# Reading the interface of a glyoxalase minibinder

The target was a glyoxalase from Bacillota, possibly one domain of it: MKYAGTLLVVRDISRARTLYEGLLGCVVGMDLGVHVAYKNGISLQEESSWLSFIDERATNIAYGGNDAELYFEEHEIESFCVRLRVFDVEMIHDLKEQSWGQRVVRFYDRDKHIIEVGEHMGDVTRSLFCAGLSRAEAAKRIGVPEEMLDVFLNSD

The starting design was a 90-residue minibinder: RRRFRFSEDDDSLLSRFDDVVDDLADELANASDDDLETIANAFEALLDLRPYLREEADDDDDEEAYDELISEVLRYLREVQAAVARREQQ

Predicted starting complex, target first:
Amino acid sequence: MKYAGTLLVVRDISRARTLYEGLLGCVVGMDLGVHVAYKNGISLQEESSWLSFIDERATNIAYGGNDAELYFEEHEIESFCVRLRVFDVEMIHDLKEQSWGQRVVRFYDRDKHIIEVGEHMGDVTRSLFCAGLSRAEAAKRIGVPEEMLDVFLNSD
Amino acid sequence: RRRFRFSEDDDSLLSRFDDVVDDLADELANASDDDLETIANAFEALLDLRPYLREEADDDDDEEAYDELISEVLRYLREVQAAVARREQQ
């Protein structure tokens, strides 16, 4: 079994692409018009073409279920928040620190899919070390095993 | 404050960008010395959108509006950076 990607149904693919490419920095791998696949494994499918793929008898597309999210990490979270204002999205909450020490912002895309953008966890880990926390203290603050800190520090 | 020729009915990316530039300019006008780096970083973050804003410029009027808007952001950024430099020489 190979995981090969996640598809999101969107009402207007051009409008969705502006958000995913312009704001979120997704890089196009394949553009088929009503379907765009990004190199990161996300793909967009225009609603009108999607119904034929899922059997027209089951034609209800339900946006805004709030039961999934896409998660992105950003090295310059405050700069991202400035860029985010230009896209005028529906905010879930402004930038705030979570109980595990990461600052995150949550908003909807144009089709009510939840997007979370958070500080890069390597940057969070380095910040805790600079504040004087040991590896054990930093791992406890974040809520992960100490070995996970090395995964964070070595990620891009 | 409408300095550029954007369509009011389209709510385009360029129009939204212009609105954010105006908001940041007002913040700069009311800024204390402690706010200068944050404002400079905000103008720099807006410049990261240049490739996508250029794609939104469909005709010669939009391209002129884009060029004028980016020139305005660069002027504000230079103003803030000069203010930071003056503070640090004190």

The site centred on the target's Val82, Val86 and Phe87, a hydrophobic patch bordered by charged Arg83, Arg85 and Asp88. The binder laid its first two helices across it, with the second reaching the target's Glu21 and Gly22.

Nothing was tested at the bench: all structures and effects on binding were computed. Each variant was made from, and compared with, the best design so far, called the template.

## Two helices over the hydrophobic patch

The first variant changed the binder's Leu13 to Phe, Arg16 to Glu and Leu24 to Asp, all in helix 1. On the target, Leu13 had rested against Val86 and Phe87, Arg16 against Val86 and Asp88, and Leu24 had grazed Arg85. The variant ranked far lower, with no reliable bound position. Glu16 may have repelled Asp88, and Asp24 may have unsettled the helix, but the effects could not be separated.

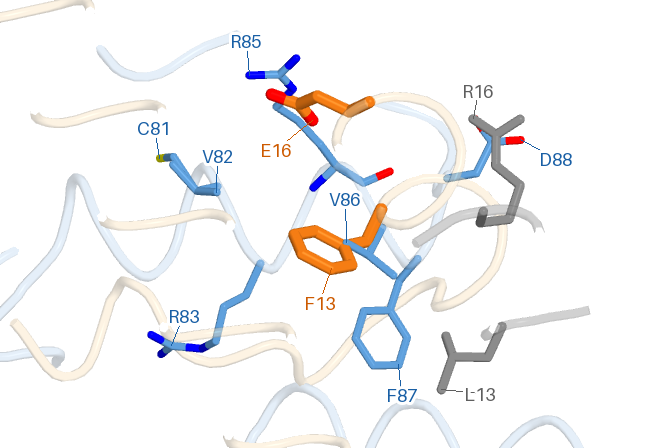
Arg16 to Glu and Leu13 to Phe overlaid on the template near target Val86, Phe87 and Asp88, with old side chains gray, new ones orange and target residues blue. In every panel, a dashed line is a polar contact in that particular model; some don't hold up in repeat predictions, and the text doesn't count them.

In helix 2, Ala42 to Val and Leu46 to Ile altered two residues touching the target's Val82. The pair was predicted to be very damaging, leaving the binder's placement uncertain. Both new side chains branch close to the backbone, which may have suited this helical surface poorly.

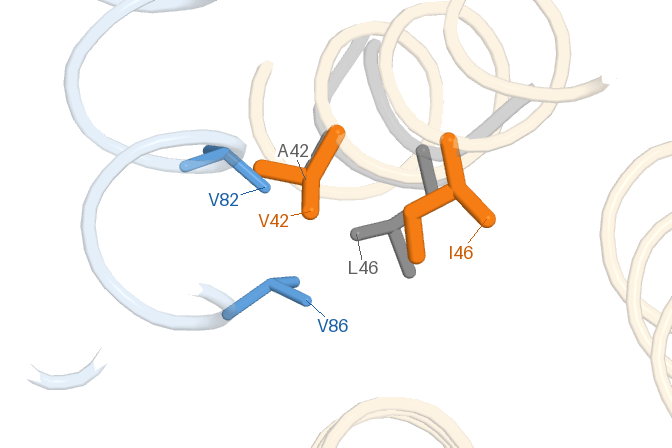
Ala42 to Val and Leu46 to Ile overlaid on the template near target Val82 and Val86.

Next came Phe17 to Pro and Leu49 to Arg. Both original residues met the target's Val86, and Leu49 also lay against Arg83 and Phe87. The modelled interaction got much weaker, and no convincing complex emerged. Proline disrupts helices, while arginine would bring positive charge near Arg83, so either could have been responsible.

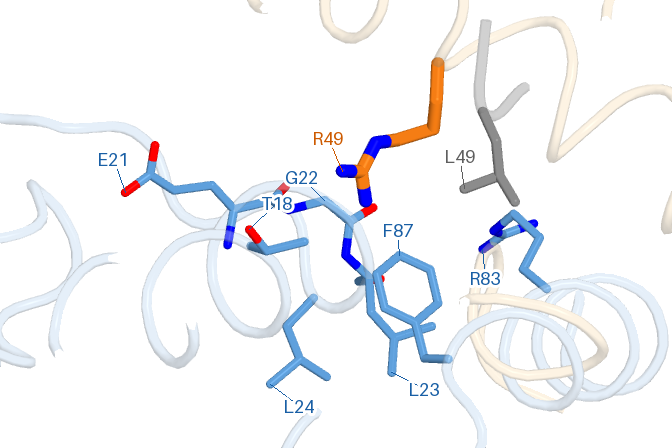
Leu49 to Arg overlaid on the template near target Arg83 and Phe87.

Ala42 to Ser, alone, added a hydroxyl beside the target's Val82. It was predicted to be tolerated, ranking about level, and was not kept. Serine still touched Val82, probably because it is close to alanine in size.

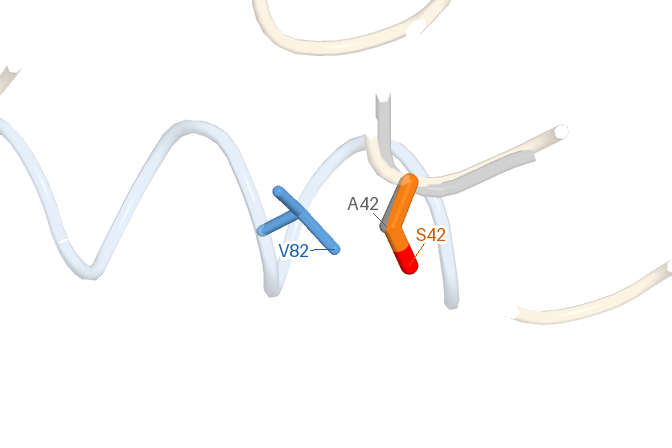
Ala42 to Ser beside target Val82.

Further along helix 2, one variant combined Leu49 to Gly, Tyr52 to Met and Glu56 to His. Leu49 had covered the hydrophobic patch, Tyr52 had hydrogen-bonded to the backbone of the target's Glu21, and Glu56 had brushed its Thr18. This design ranked far lower and could not be placed with confidence. Glycine was a plausible cause, since it offers no side chain for packing and loosens helices.

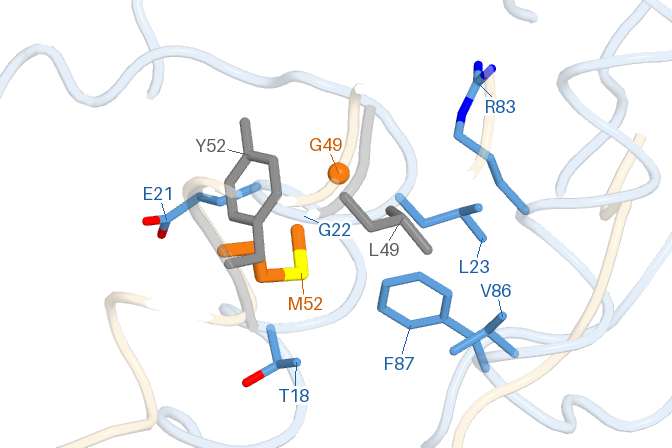
Leu49 to Gly and Tyr52 to Met overlaid on the template near target Glu21, Val86 and Phe87.

Ala42 to Met lengthened the side chain facing the target's Val82. The modelled interaction got weaker. Methionine kept that contact but gained no others, suggesting that extra bulk had little use here.

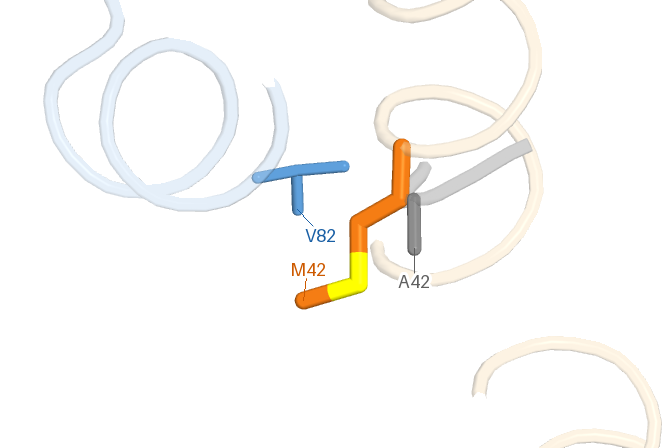
Ala42 to Met beside target Val82.

## The patch and its polar rim

Arg16 to Glu and Leu49 to Asn replaced two contacts with the target's Val86, one beside its Asp88 and the other beside its Arg83. Together they were predicted to be severely damaging, with no dependable docking. Charge repulsion and lost hydrophobic cover were both reasonable explanations.

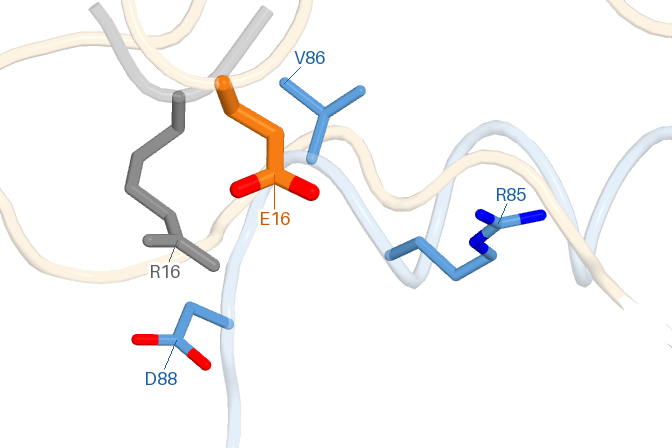
Arg16 to Glu overlaid on the template near target Arg85, Val86 and Asp88.

Another variant paired Arg16 to Ile with Glu27 to Met. Arg16 had leaned on the target's Val86 and Asp88, and Glu27 had formed a salt bridge with its Arg85. The result ranked lower. Ile16 retained both neighbours, whereas Met27 made no lasting contact, so the lost bridge may have contributed.

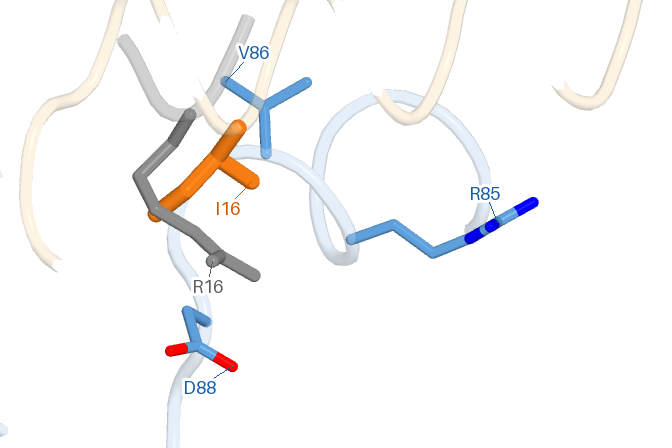
Arg16 to Ile near target Arg85, Val86 and Asp88.

Asn41 to Ser shortened a helix 2 residue that only skimmed the target's Ser79. The ranking hardly moved, and the template stayed. Serine made the same glancing contact, so little was apparently at stake.

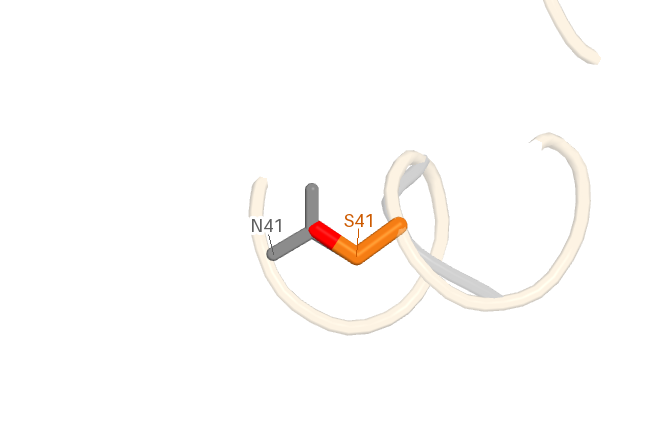
Asn41 to Ser, with no target residue near enough to draw.

Asp11 to Asn, in a binder loop without steady target contact, came with Leu13 to Asn and Phe17 to Asp, both at positions touching the target's Val86. The predicted interaction weakened sharply, and the binder found no clear seat. Putting polar groups in place of two hydrophobic ones probably left the patch poorly covered.

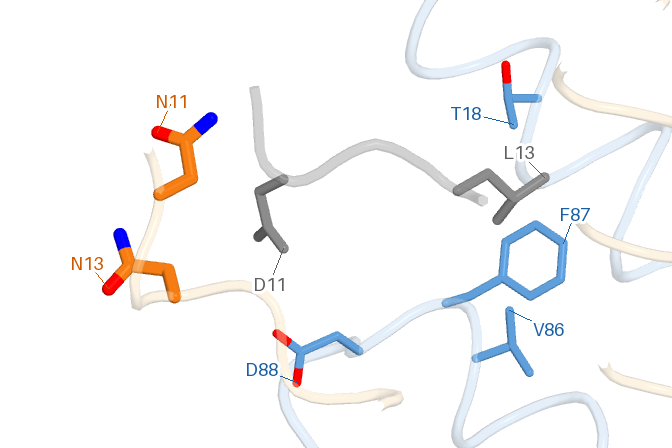
Leu13 to Asn and Asp11 to Asn overlaid on the template near target Val86, Phe87 and Asp88.

## Around the target's Val82

Still on the starting design, Ala42 to Ser, facing the target's Val82, was combined with Leu74 to Gln, at a helix 3 position with no regular target contact. This variant ranked higher and became the template. Ser42 still met Val82 and now made side-chain and backbone hydrogen bonds to the target's Ser79, while the binder's Thr38 settled against the target's Glu78. Gln74 stayed out of the interface. Because Ser42 alone had been neutral, Gln74 may have helped indirectly by shifting the helices, though the contacts did not show how.

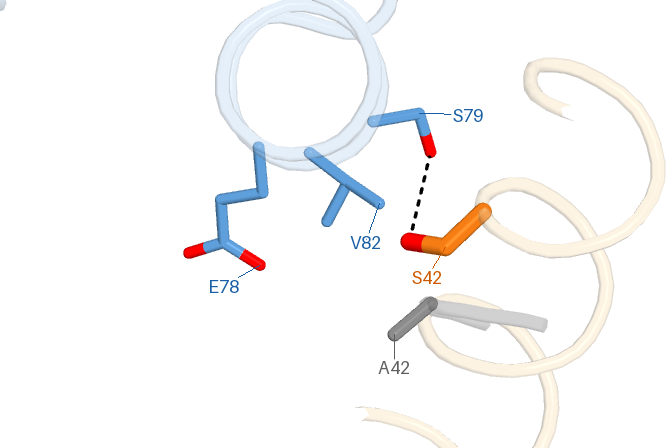
Ala42 to Ser near target Glu78, Ser79 and Val82.

The next changes were Val20 to Ala, Thr38 to Val and Asn41 to Ser. On the target, Val20 had covered Arg85 and Val86, Thr38 had met Glu78, and Asn41 had by now hydrogen-bonded to Glu76. The combination ranked far lower. Val38 kept its contact, but Ala20 only grazed Val86, Ser41 lacked the hydrogen bond, and the binder's Phe17 lost its hold on Val86. Thinner packing and the missing bond may both have mattered.

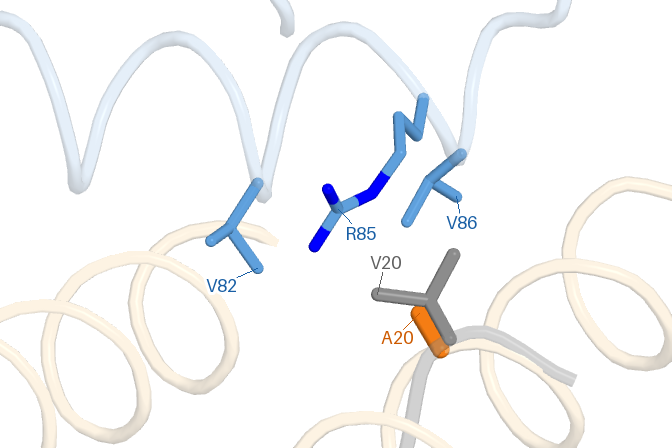
Val20 to Ala near target Val82, Arg85 and Val86.

Leu46 to Arg changed a single residue resting on the target's Val82. It was predicted to be highly damaging, and no trustworthy complex formed. A long, charged side chain probably could not be buried where leucine had been.

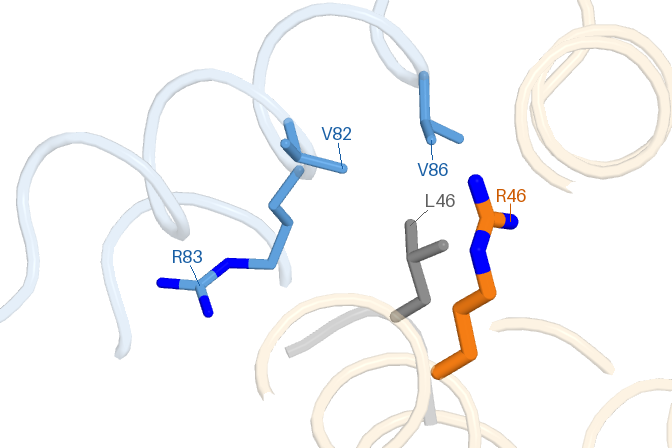
Leu46 to Arg overlaid on the template near target Val82, Arg83 and Val86.

## Helix 2 near the target's Gly22

Tyr52 to Phe removed the hydroxyl from a ring lying against the target's Thr18, Glu21 and Gly22. The modelled interaction got stronger, and the change was carried forward. Phe52 remained against Glu21 and Gly22. Tyrosine's original hydrogen bond was already absent in the template, so the change may have spared the cost of burying an unpaired polar group.

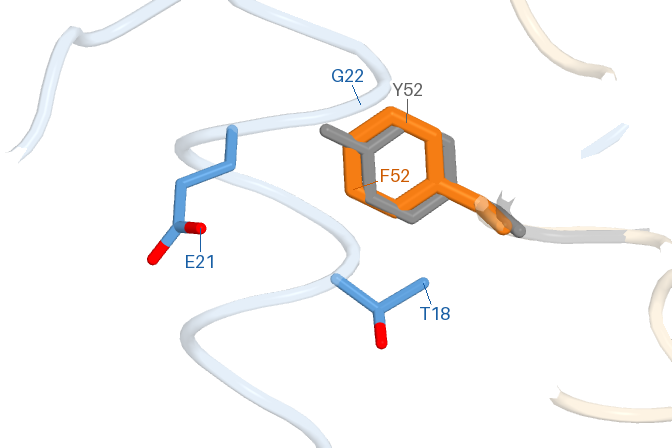
Tyr52 to Phe near target Thr18, Glu21 and Gly22.

Leu46 to Ser and Leu49 to Trp followed. The first leucine had touched the target's Val82, and the second its Gly22, Arg83, Val86 and Phe87. The variant ranked far below the template, its binding position unresolved. Serine may have been too small and polar, tryptophan too bulky, or both.

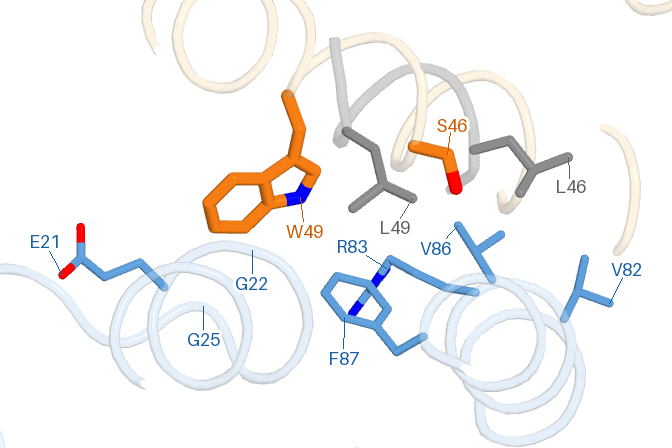
Leu49 to Trp and Leu46 to Ser overlaid on the template near target Gly22, Val82, Arg83 and Phe87.

## The flanks of the patch

One variant joined Asp11 to Asn, Leu13 to Phe and Ala45 to Ser. Asp11 had no stable partner, Leu13 lay on the target's Val86 and Phe87, and Ala45 on its Ser79. The set was predicted to be advantageous and became the template. Phe13 kept both contacts and reached the target's Thr18, while Asn11 brushed its Asp88. New hydrogen bonds linked Ser45 to the target's Arg83 and, through backbone, the binder's Thr38 to Ser79. Broader packing and polar pairing could both have helped. Phe13's presence here suggested that the first variant had suffered mainly from its other changes.

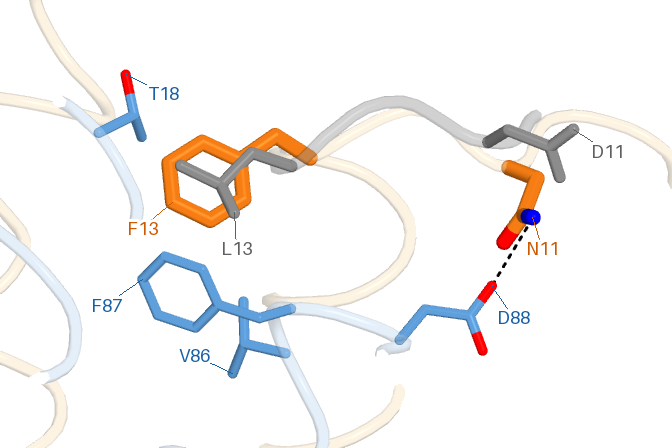
Leu13 to Phe and Asp11 to Asn near target Thr18, Val86, Phe87 and Asp88.

Glu27 to Arg reversed a helix 1 charge that no longer had a steady partner on the target. The variant ranked about the same and was not adopted. Arg27 formed a salt bridge with the target's Glu78, perhaps too exposed to water to add much.

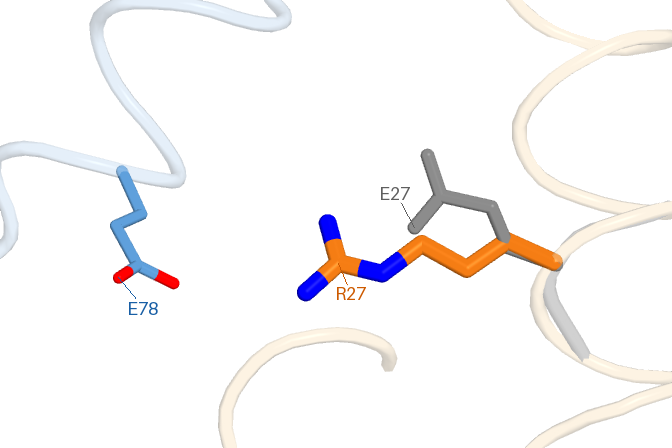
Glu27 to Arg beside target Glu78.

## The whole interface

The best design carried Asp11 to Asn, Leu13 to Phe, Ala42 to Ser, Ala45 to Ser, Tyr52 to Phe and Leu74 to Gln. It ranked far higher than the start, with a confidently predicted interface.

Its sequence was: RRRFRFSEDDNSFLSRFDDVVDDLADELANASDDDLETIANSFESLLDLRPFLREEADDDDDEEAYDELISEVQRYLREVQAAVARREQQ

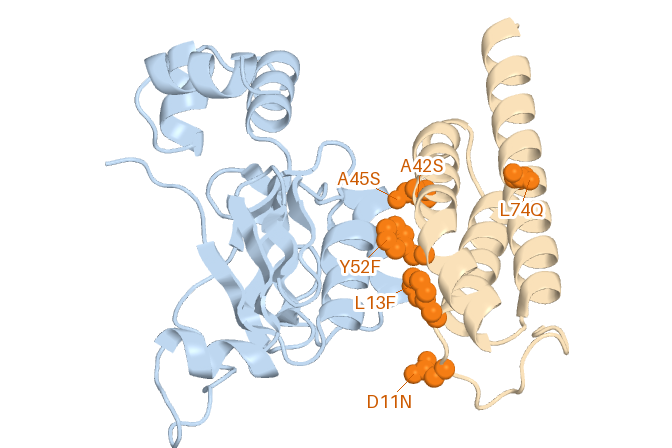
The final complex, with the target pale blue, the binder pale orange and side chains differing from the start as orange spheres.

The predictions favored hydrophobic cover for the target's Val82, Val86 and Phe87, supplied by the binder's Phe13, Phe17, Val20, Leu46 and Leu49, with Phe52 preferred to tyrosine nearby. Around that core they favored small polar side chains, at least alongside other changes: Ser42 bonded to the target's Ser79, and Ser45 to its Arg83. The best design also retained Arg16 against the target's Val86 and Asp88, Asp23 paired with its Arg85, and Asn41 with its Glu76.

The predictions disfavored methionine's bulk at binder position 42, and every variant that put a charged or polar residue, glycine or proline into the hydrophobic core ranked far lower.